Biochemist: The target is the CdiI immunity protein domain-containing protein from Bacillus wiedmannii: MDKIPPILLTNIDTLDAVFQFLAGTFHQDTFYEDALKELLEETHKEYLQDAIVFLSEFLKNDYSSEEKREYIRYSADGIYFEGLEITPLEWLENIVEILKQTVRVY

The starting nanobody, numbered sequentially along its chain, is: EVQLQESGGGLVQAGGSLRLSCAASGSISKYFQTGWYRQAPGKQREVVAVIYSSGGTIYVDSVKGRFTISRDNAKNTVYLQMNSLKPEDTAVYYCNVLSLSLPPEEEWGKGTLVTVSS

Predicted starting complex, target first:
């Protein structure tokens, strides 16, 4: 954890939770779909429910879209967003939707 | 976009068995999660069983040991074997598929009625 983007100067508990989730799940040398499969099959559902909450709070906060995109890129540093042809913000919105759809099983 | 059609529902006596099938109009191999849900009259739709592309399964507690979900990618079909049926299993059963694409792709079947008489 070398540098913390400026966005972390407020709402530290939410930002830390977002960082720990994204860095822990989408770490280096992992294709996003494989990382997501592992997360969905092996993670306690209570944590997935918590992640929906703190990721949604992050997506709705007052930071600019550019600040959010940079924080997502910093946190999910194993993801090559240019190859996916979507912004990091759009990517995270889709991740949250996937979590919501899979968690309803419980 | 695939279309899903359930079959195999009907009227059965308590203690009996039924096998539901969910036939897809195209390949189901891309869907990470396939499953069966049910909706009893006056209730919200609830999960019954899910099978992942890895073969892992999850069941709601009320059906564990009685129901078995399986998936045949070569036939583009998902199955639900229902044994030891109880009147409380009476519901419309729906199949569902979910991909991990961006955005995610989800499809629902039209449902098949299962009625379990005492």
């Amino acid at each position: 954890m070398d540098k913390i983007p400026p966005i972390l100067l407020t709402n530290i508990d939410t930002l830390d939770a977002v960082f720990q989730f994204l860095a822990g799940t989408f770490h280096q040398d992992t294709f996003y779909e494989d990382a997501l499969k592992e997360l969905l099959e092996e993670t306690h559902k209570e944590y997935l429910q918590d992640a929906i909450v703190f990721l949604s709070e992050f997506l709705k906060n007052d930071y600019s879209s550019e600040e959010k995109r940079e924080y997502i890129r910093y946190s999910a540093d194993g993801i090559y967003f240019e190859g996916l042809e979507i912004t990091p913000l759009e990517w995270l919105e889709n991740i949250v939707e996937i979590l919501k759809q899979t968690v309803r099983v419980y | 976009e695939v279309q899903l059609q359930e079959s195999g529902g009907g009227l059965v006596q308590a203690g009996g068995s039924l096998r539901l099938s969910c036939a897809a109009s195209g390949s189901i191999s891309k869907y990470f999660q396939t499953g069966w849900y049910r909706q009893a009259p006056g209730k919200q739709r609830e999960v019954v069983a899910v099978i992942y592309s890895s073969g892992g399964t999850i069941y709601v507690d009320s059906v564990k040991g009685r129901f078995t979900i399986s998936r045949d990618n070569a036939k583009n079909t998902v199955y639900l074997q229902m044994n030891s049926l109880k009147p409380e299993d009476t519901a419309v059963y729906y199949c569902n598929v979910l991909s991990l694409s961006l955005p995610p792709e989800e499809e629902w079947g039209k449902g098949t009625l299962v009625t379990v008489s005492s």

Structural biologist: Every structure and outcome here comes from a computer prediction rather than a measurement.

Biochemist: What does L100E do in the binder's CDR3?

Structural biologist: Predicted binding is sharply reduced. Leu100 lies against target Glu33, Leu36, Lys37 and Leu40, and its backbone hydrogen-bonds to target Tyr32. The glutamate variant cannot be placed reliably, perhaps because a charge suits that partly hydrophobic patch poorly.

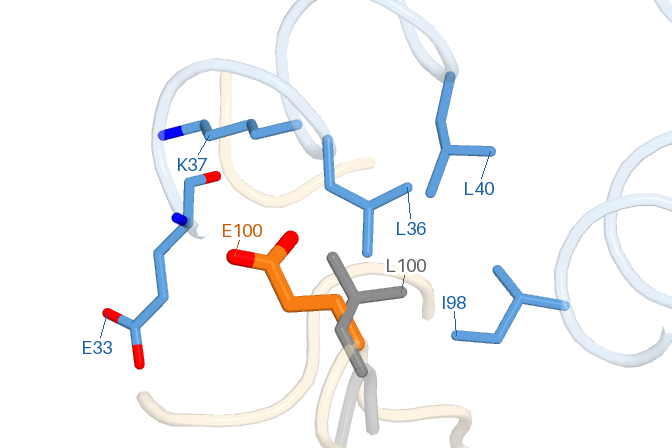
L100E near target Glu33, Leu36, Lys37 and Leu40, with the old side chain gray, the new one orange and target residues blue. These views use one predicted model apiece and draw its polar contacts as dashes; the description keeps to bonds found in a majority of the models.

Biochemist: And F32D, in CDR1?

Structural biologist: It is expected to be a weaker binder. The binder's Phe32 rests on target Lys37, Leu40 and Glu41. Aspartate gives no dependable pose; it probably covers too little of that helical surface and may repel Glu41.

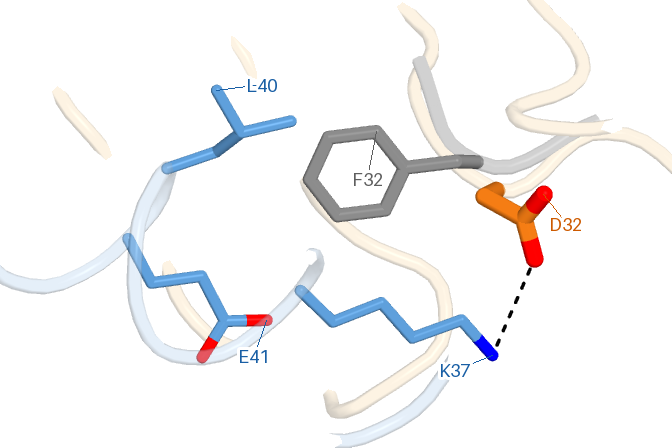
F32D with target Lys37, Leu40 and Glu41.

Biochemist: What about reversing a CDR3 charge with E106R?

Structural biologist: The calculation disfavors it. The binder's Glu106 forms a salt bridge with target Arg104. The variant's placement is uncertain, but the likely problem is that like charges replace an attractive pair.

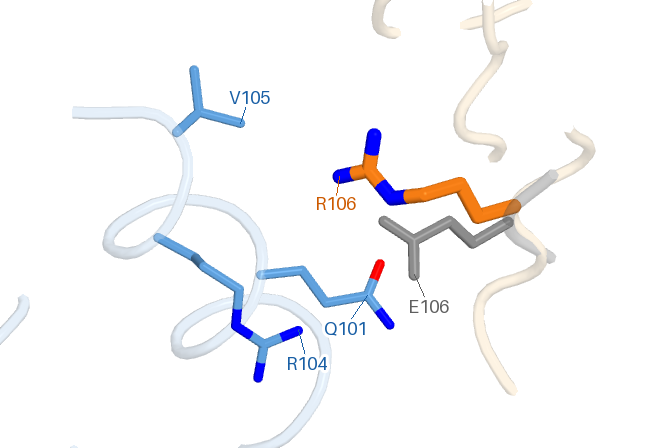
E106R with target Gln101, Arg104 and Val105.

Biochemist: How does L102S, also in CDR3, fare?

Structural biologist: It is expected to be a much weaker binder. Leu102 nestles among target Tyr32, Ile86, Trp91 and Asn94. Small, polar serine presumably cannot fill this largely hydrophobic site, and no convincing pose emerges.

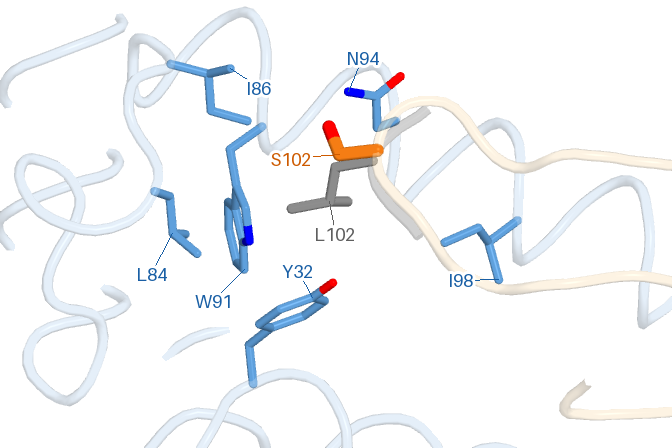
L102S, overlaid on the earlier design's pose, with target Tyr32, Ile86, Trp91 and Asn94.

Biochemist: Moving to CDR2, what happens with Y52S?

Structural biologist: Predicted binding is reduced. Tyr52 leans on target Glu41, whereas the serine variant has no trustworthy placement. Serine may be too short to reach the target from here.

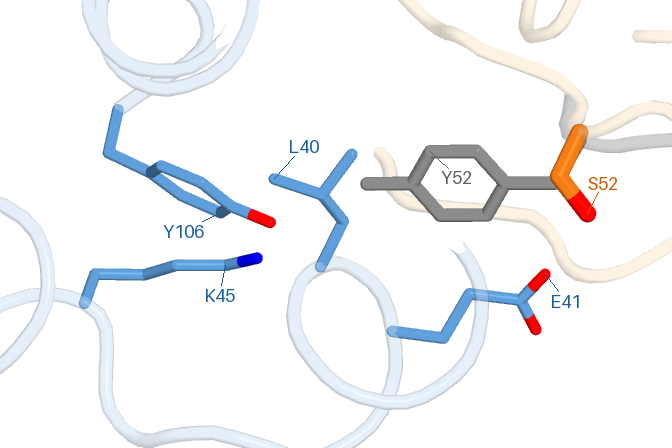
Y52S, overlaid on the earlier design's pose, with target Leu40, Glu41, Lys45 and Tyr106.

Biochemist: And its neighbor, with S53D?

Structural biologist: Predicted binding is improved. Ser53 makes no consistent contact, while Asp53 forms a salt bridge with target Lys37. It also comes near the like-charged target Glu41, but the attraction apparently outweighs that cost. The S53D design becomes the current lead.

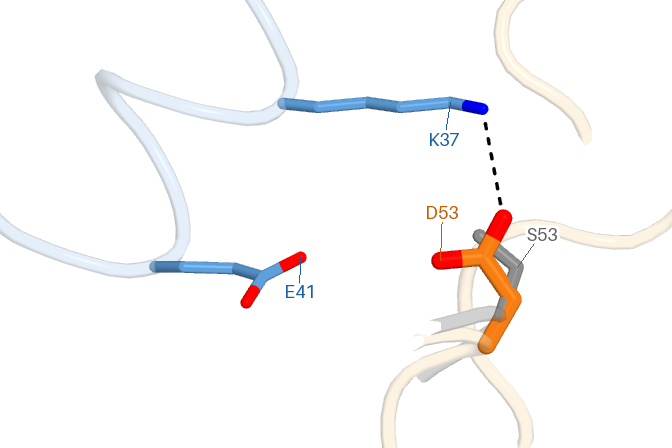
S53D with target Lys37 and Glu41.

Biochemist: On that background, what does L102V do?

Structural biologist: It is strongly disfavored by the calculation. Leu102 touches target Tyr32 and Asn94 in the current lead, and with valine the model finds no reliable pose. Valine is hydrophobic but shorter and branched nearer the backbone, so shape seems to matter.

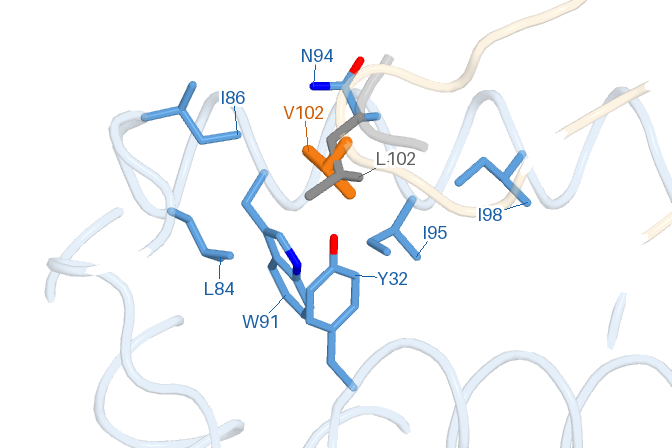
L102V with target Tyr32, Ile86, Trp91 and Asn94.

Biochemist: What comes of Y52R in CDR2?

Structural biologist: It is expected to be a stronger binder. Tyrosine's packing on target Glu41 gives way to hydrogen bonds from Arg52 to the backbone of target Thr102 and to target Tyr106. A long hydrogen-bond donor seems to suit this spot, even though binder Phe32 loses contact with Glu41 and binder Gln33 with Thr102. The current lead now carries S53D and Y52R.

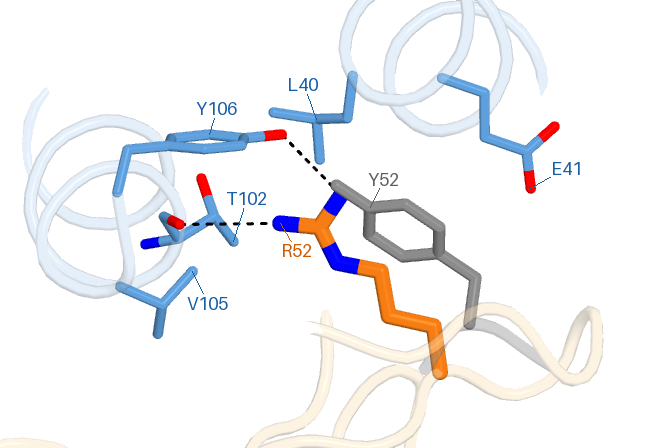
Y52R with target Glu41, Thr102 and Tyr106.

Biochemist: How about an aromatic ring in CDR3, with L102F?

Structural biologist: Predicted binding is greatly reduced. Phenylalanine keeps leucine's contacts with target Tyr32, Trp91 and Asn94, and adds Ile86, Ile95 and Ile98. Binder Leu100 also reaches Ile98, and binder Phe32 regains Glu41. However, Leu100 loses its backbone hydrogen bond to target Tyr32 and its contact with Glu33. The larger ring may shift the loop, and extra contacts need not mean a better fit.

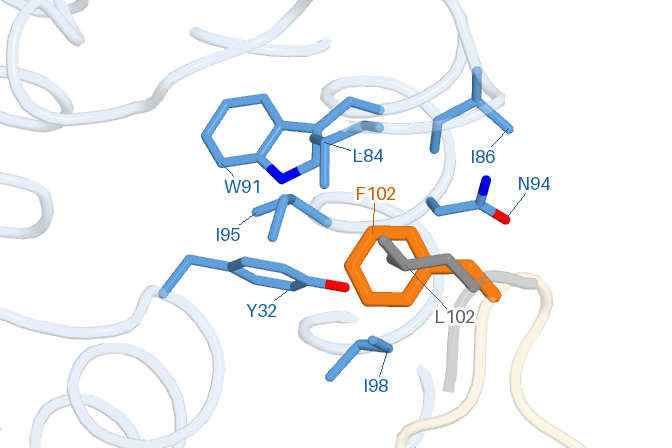
L102F with target Tyr32, Ile86, Trp91, Asn94, Ile95 and Ile98.

Biochemist: What is the result of F32I in CDR1?

Structural biologist: The calculation strongly disfavors it. Like Phe32, isoleucine touches target Lys37 and Leu40, but it misses Thr102. Binder Ser54 picks up packing on target Glu41, and binder Leu100 on Leu36 and Ile98, without compensating. A flat ring may fit better here, though the contacts hardly explain so large a drop.

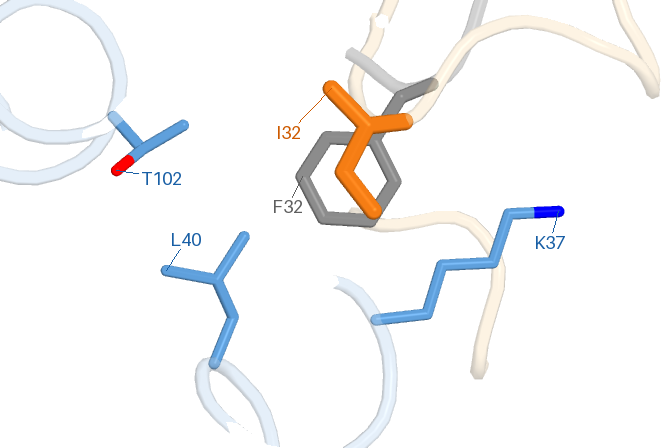
F32I with target Lys37, Leu40 and Thr102.

Biochemist: And L98F, in CDR3?

Structural biologist: Predicted binding is essentially unchanged. Leu98 sits against target Gln101; phenylalanine does too, and also reaches target Ile98. There seems to be room for a ring but no clear reward, so the current lead keeps leucine.

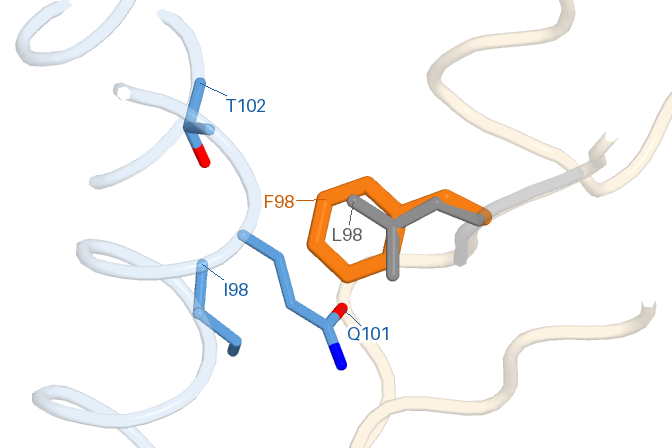
L98F with target Ile98, Gln101 and Thr102.

Biochemist: What does adding a hydroxyl with F32Y do?

Structural biologist: This step is favored by the calculation. The binder's new Tyr32 still rests on target Lys37 and Leu40, and although the Thr102 contact goes, it gains a hydrogen bond to Glu41. Keeping the ring while adding a donor for that carboxylate probably explains the gain. F32Y joins S53D and Y52R in the current lead.

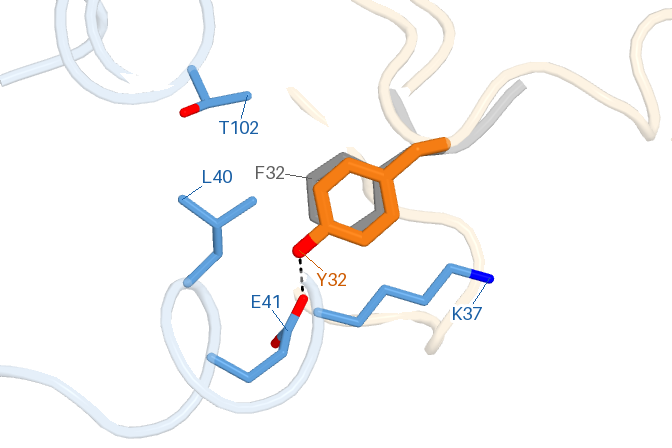
F32Y with target Lys37, Leu40, Glu41 and Thr102.

Biochemist: How does I58G, in CDR2, compare?

Structural biologist: It is expected to be a weaker binder. Ile58 covers Val105 and Tyr106 at the target's C-terminus, which glycine only grazes. Binder Tyr32 and Gln33 gain contact with target Thr102, and Gln33 hydrogen-bonds to the backbone of target Gln101. But binder Leu98 leaves Thr102, and the salt bridge from binder Glu106 to target Arg104 disappears. Removing this hydrophobic support may let the interface shift.

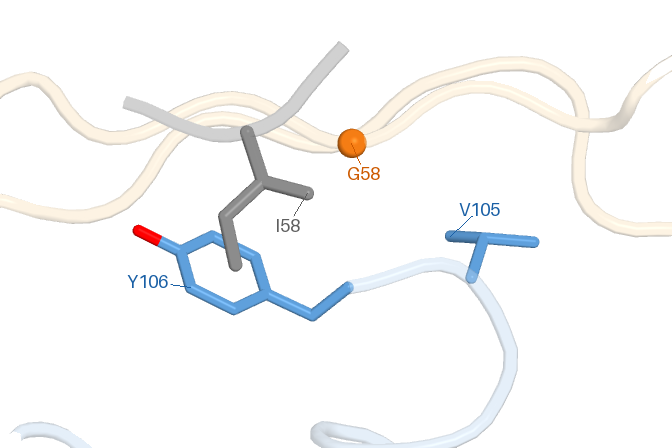
I58G with target Val105 and Tyr106.

Biochemist: What about P103K, in CDR3?

Structural biologist: Predicted binding is sharply reduced. Pro103 only brushes target Asn94, while lysine lies against target Ile86. Binder Leu102 trades target Trp91 for Leu84, binder Ser54 loses its hydrogen bond to target Glu41, and binder Leu98 leaves Thr102. New packing of binder Tyr32 on Glu41 and Leu100 on target Leu36 does not compensate. Proline's rigidity may be what holds the loop in shape.

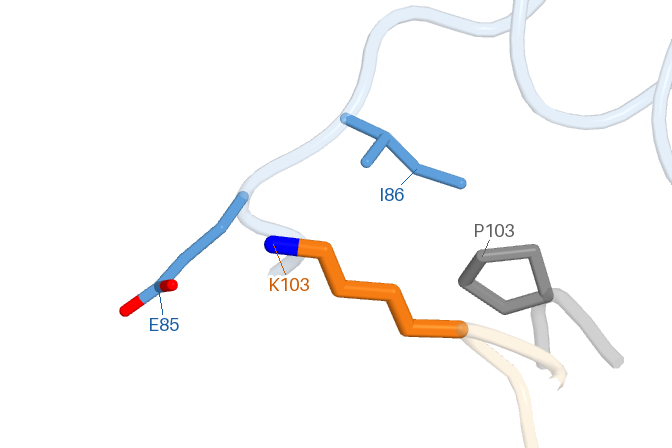
P103K, with the old binder overlaid on the new pose, near target Glu85 and Ile86.

Biochemist: And L102T, one residue earlier?

Structural biologist: It is expected to be a far weaker binder. Of leucine's target partners, Tyr32, Trp91 and Asn94, threonine keeps only Tyr32, probably because it is too short. Binder Tyr32 gains packing on target Glu41, but binder Ser54 loses its hydrogen bond there and binder Leu98 leaves target Thr102. Binder Arg52 also loses the hydrogen bond that it makes to target Leu40's backbone in the current lead.

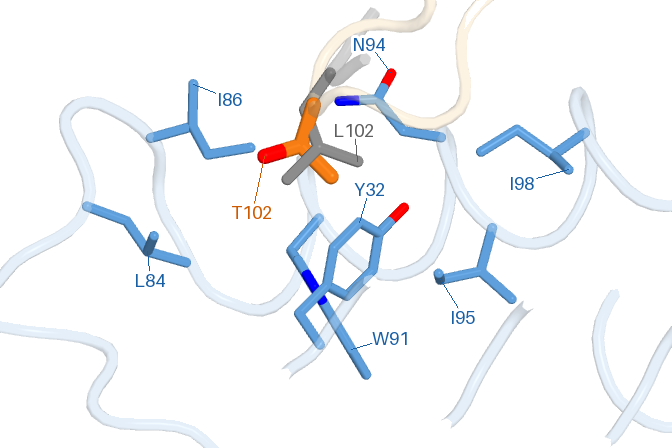
L102T with target Tyr32, Trp91 and Asn94.

Biochemist: Back in CDR2, what does D53L do?

Structural biologist: It is heavily disfavored by the calculation. Asp53's salt bridge to target Lys37 vanishes, and leucine finds no lasting contact in its place. Since neither serine nor leucine engages the target here, the negative charge is probably what counts.

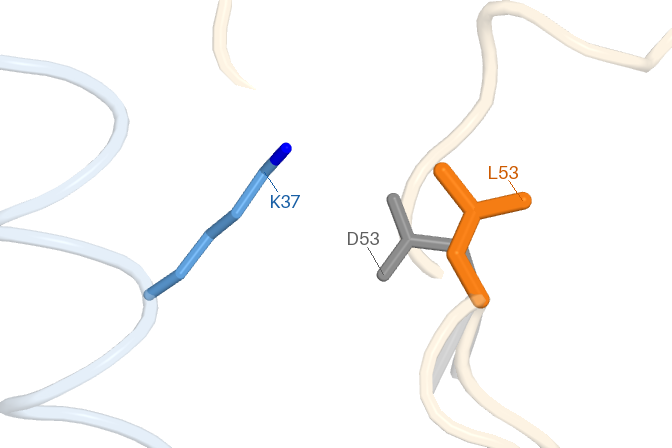
D53L with target Lys37.

Biochemist: How does P103S fare in CDR3?

Structural biologist: Predicted binding is greatly reduced. Proline only skims target Asn94, and serine likewise skims Asn94 and Ile86. Elsewhere, binder Ser101 gains a backbone hydrogen bond to target Tyr32, and binder Tyr32 and Leu100 gain packing on target Glu41 and Leu36, respectively. Yet binder Arg52 and Ser54 lose their hydrogen bonds to target Leu40 and Glu41, and binder Leu98 leaves Gln101. Similar outcomes for serine and lysine suggest that proline's role is conformational.

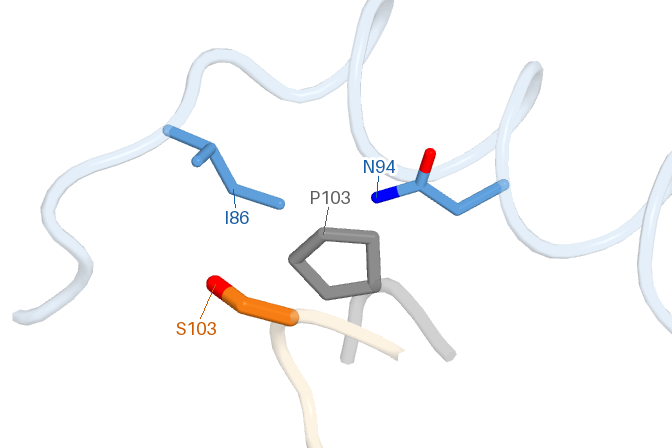
P103S, with the old binder overlaid on the new pose, near target Ile86 and Asn94.

Biochemist: What happens with L102A?

Structural biologist: The calculation strongly disfavors it. Alanine touches target Tyr32 and hydrogen-bonds to it through the backbone, but loses leucine's contacts with Trp91 and Asn94. Binder Leu100 gives up its own bond to that tyrosine, binder Arg52 its bond to target Leu40, and binder Leu98 its contact with Thr102, while binder Tyr32 gains packing on Glu41. A methyl group likely leaves the site underfilled.

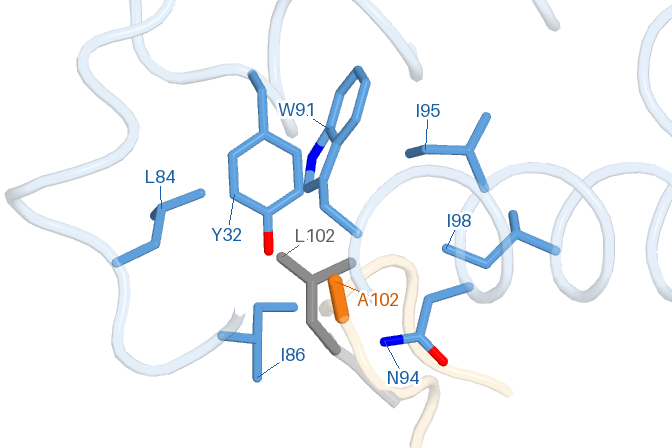
L102A with target Tyr32, Trp91 and Asn94.

Biochemist: And Y32R, in the binder's CDR1?

Structural biologist: It is expected to be a much weaker binder. Tyrosine combines packing on target Lys37 and Leu40 with a hydrogen bond to Glu41, whereas arginine yields no credible pose. It could in principle pair with Glu41, but it lacks the aromatic ring and may repel Lys37.

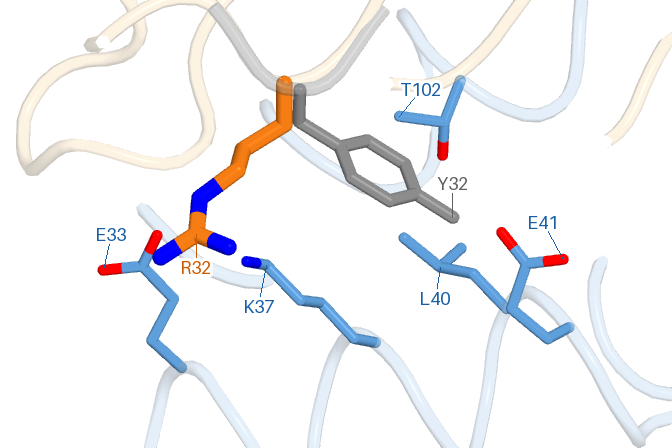
Y32R, overlaid on the earlier design's pose, with target Lys37, Leu40 and Glu41.

Biochemist: Which design comes out best overall?

Structural biologist: The one carrying F32Y, Y52R and S53D. Its predicted binding is greatly improved over the start, although the modelled interface is only moderately confident.

Its sequence is: EVQLQESGGGLVQAGGSLRLSCAASGSISKYYQTGWYRQAPGKQREVVAVIRDSGGTIYVDSVKGRFTISRDNAKNTVYLQMNSLKPEDTAVYYCNVLSLSLPPEEEWGKGTLVTVSS

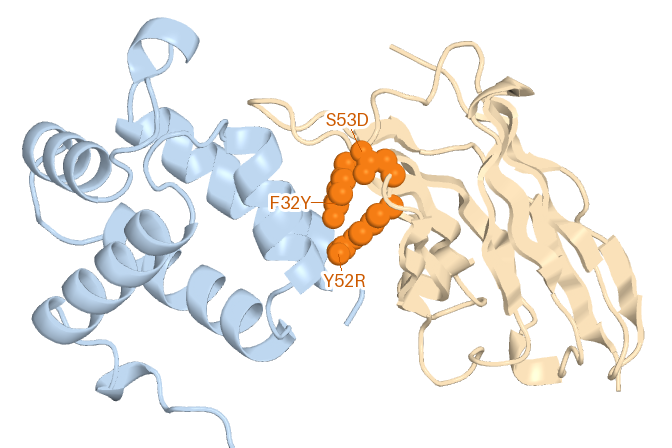
The whole final complex, with the target pale blue, the binder pale orange and the side chains that differ from the start as orange spheres.

Biochemist: So what does this target want from a binder?

Structural biologist: Along the target helix bearing Lys37, Leu40 and Glu41, the predictions favor packing combined with matched polar groups. That means an aromatic ring at binder position 32, preferably tyrosine to reach Glu41, and aspartate at 53 to pair with Lys37. At 52 they favor arginine, a long hydrogen-bond donor, though its partner varies between models.

In CDR3 they favor leucine at 100, against that same helix, and leucine at 102, against target Tyr32, Trp91 and Asn94, where both smaller and larger replacements fare much worse. They also favor proline at 103, probably for loop shape, and glutamate at 106 facing target Arg104. Position 98 accepts leucine or phenylalanine. In CDR2, isoleucine at 58 supplies hydrophobic cover for target Val105 and Tyr106. Binder Tyr37, Val47, Val50, Ser54 and Pro104 also touch the target, but no step tests them.

The predictions argue against non-aromatic residues at 32, an acid at 100, a positive charge at 106, trimming 52 or 58 to a tiny residue, removing the charge at 53, and replacing Leu102 or Pro103, even when the substitution adds contacts.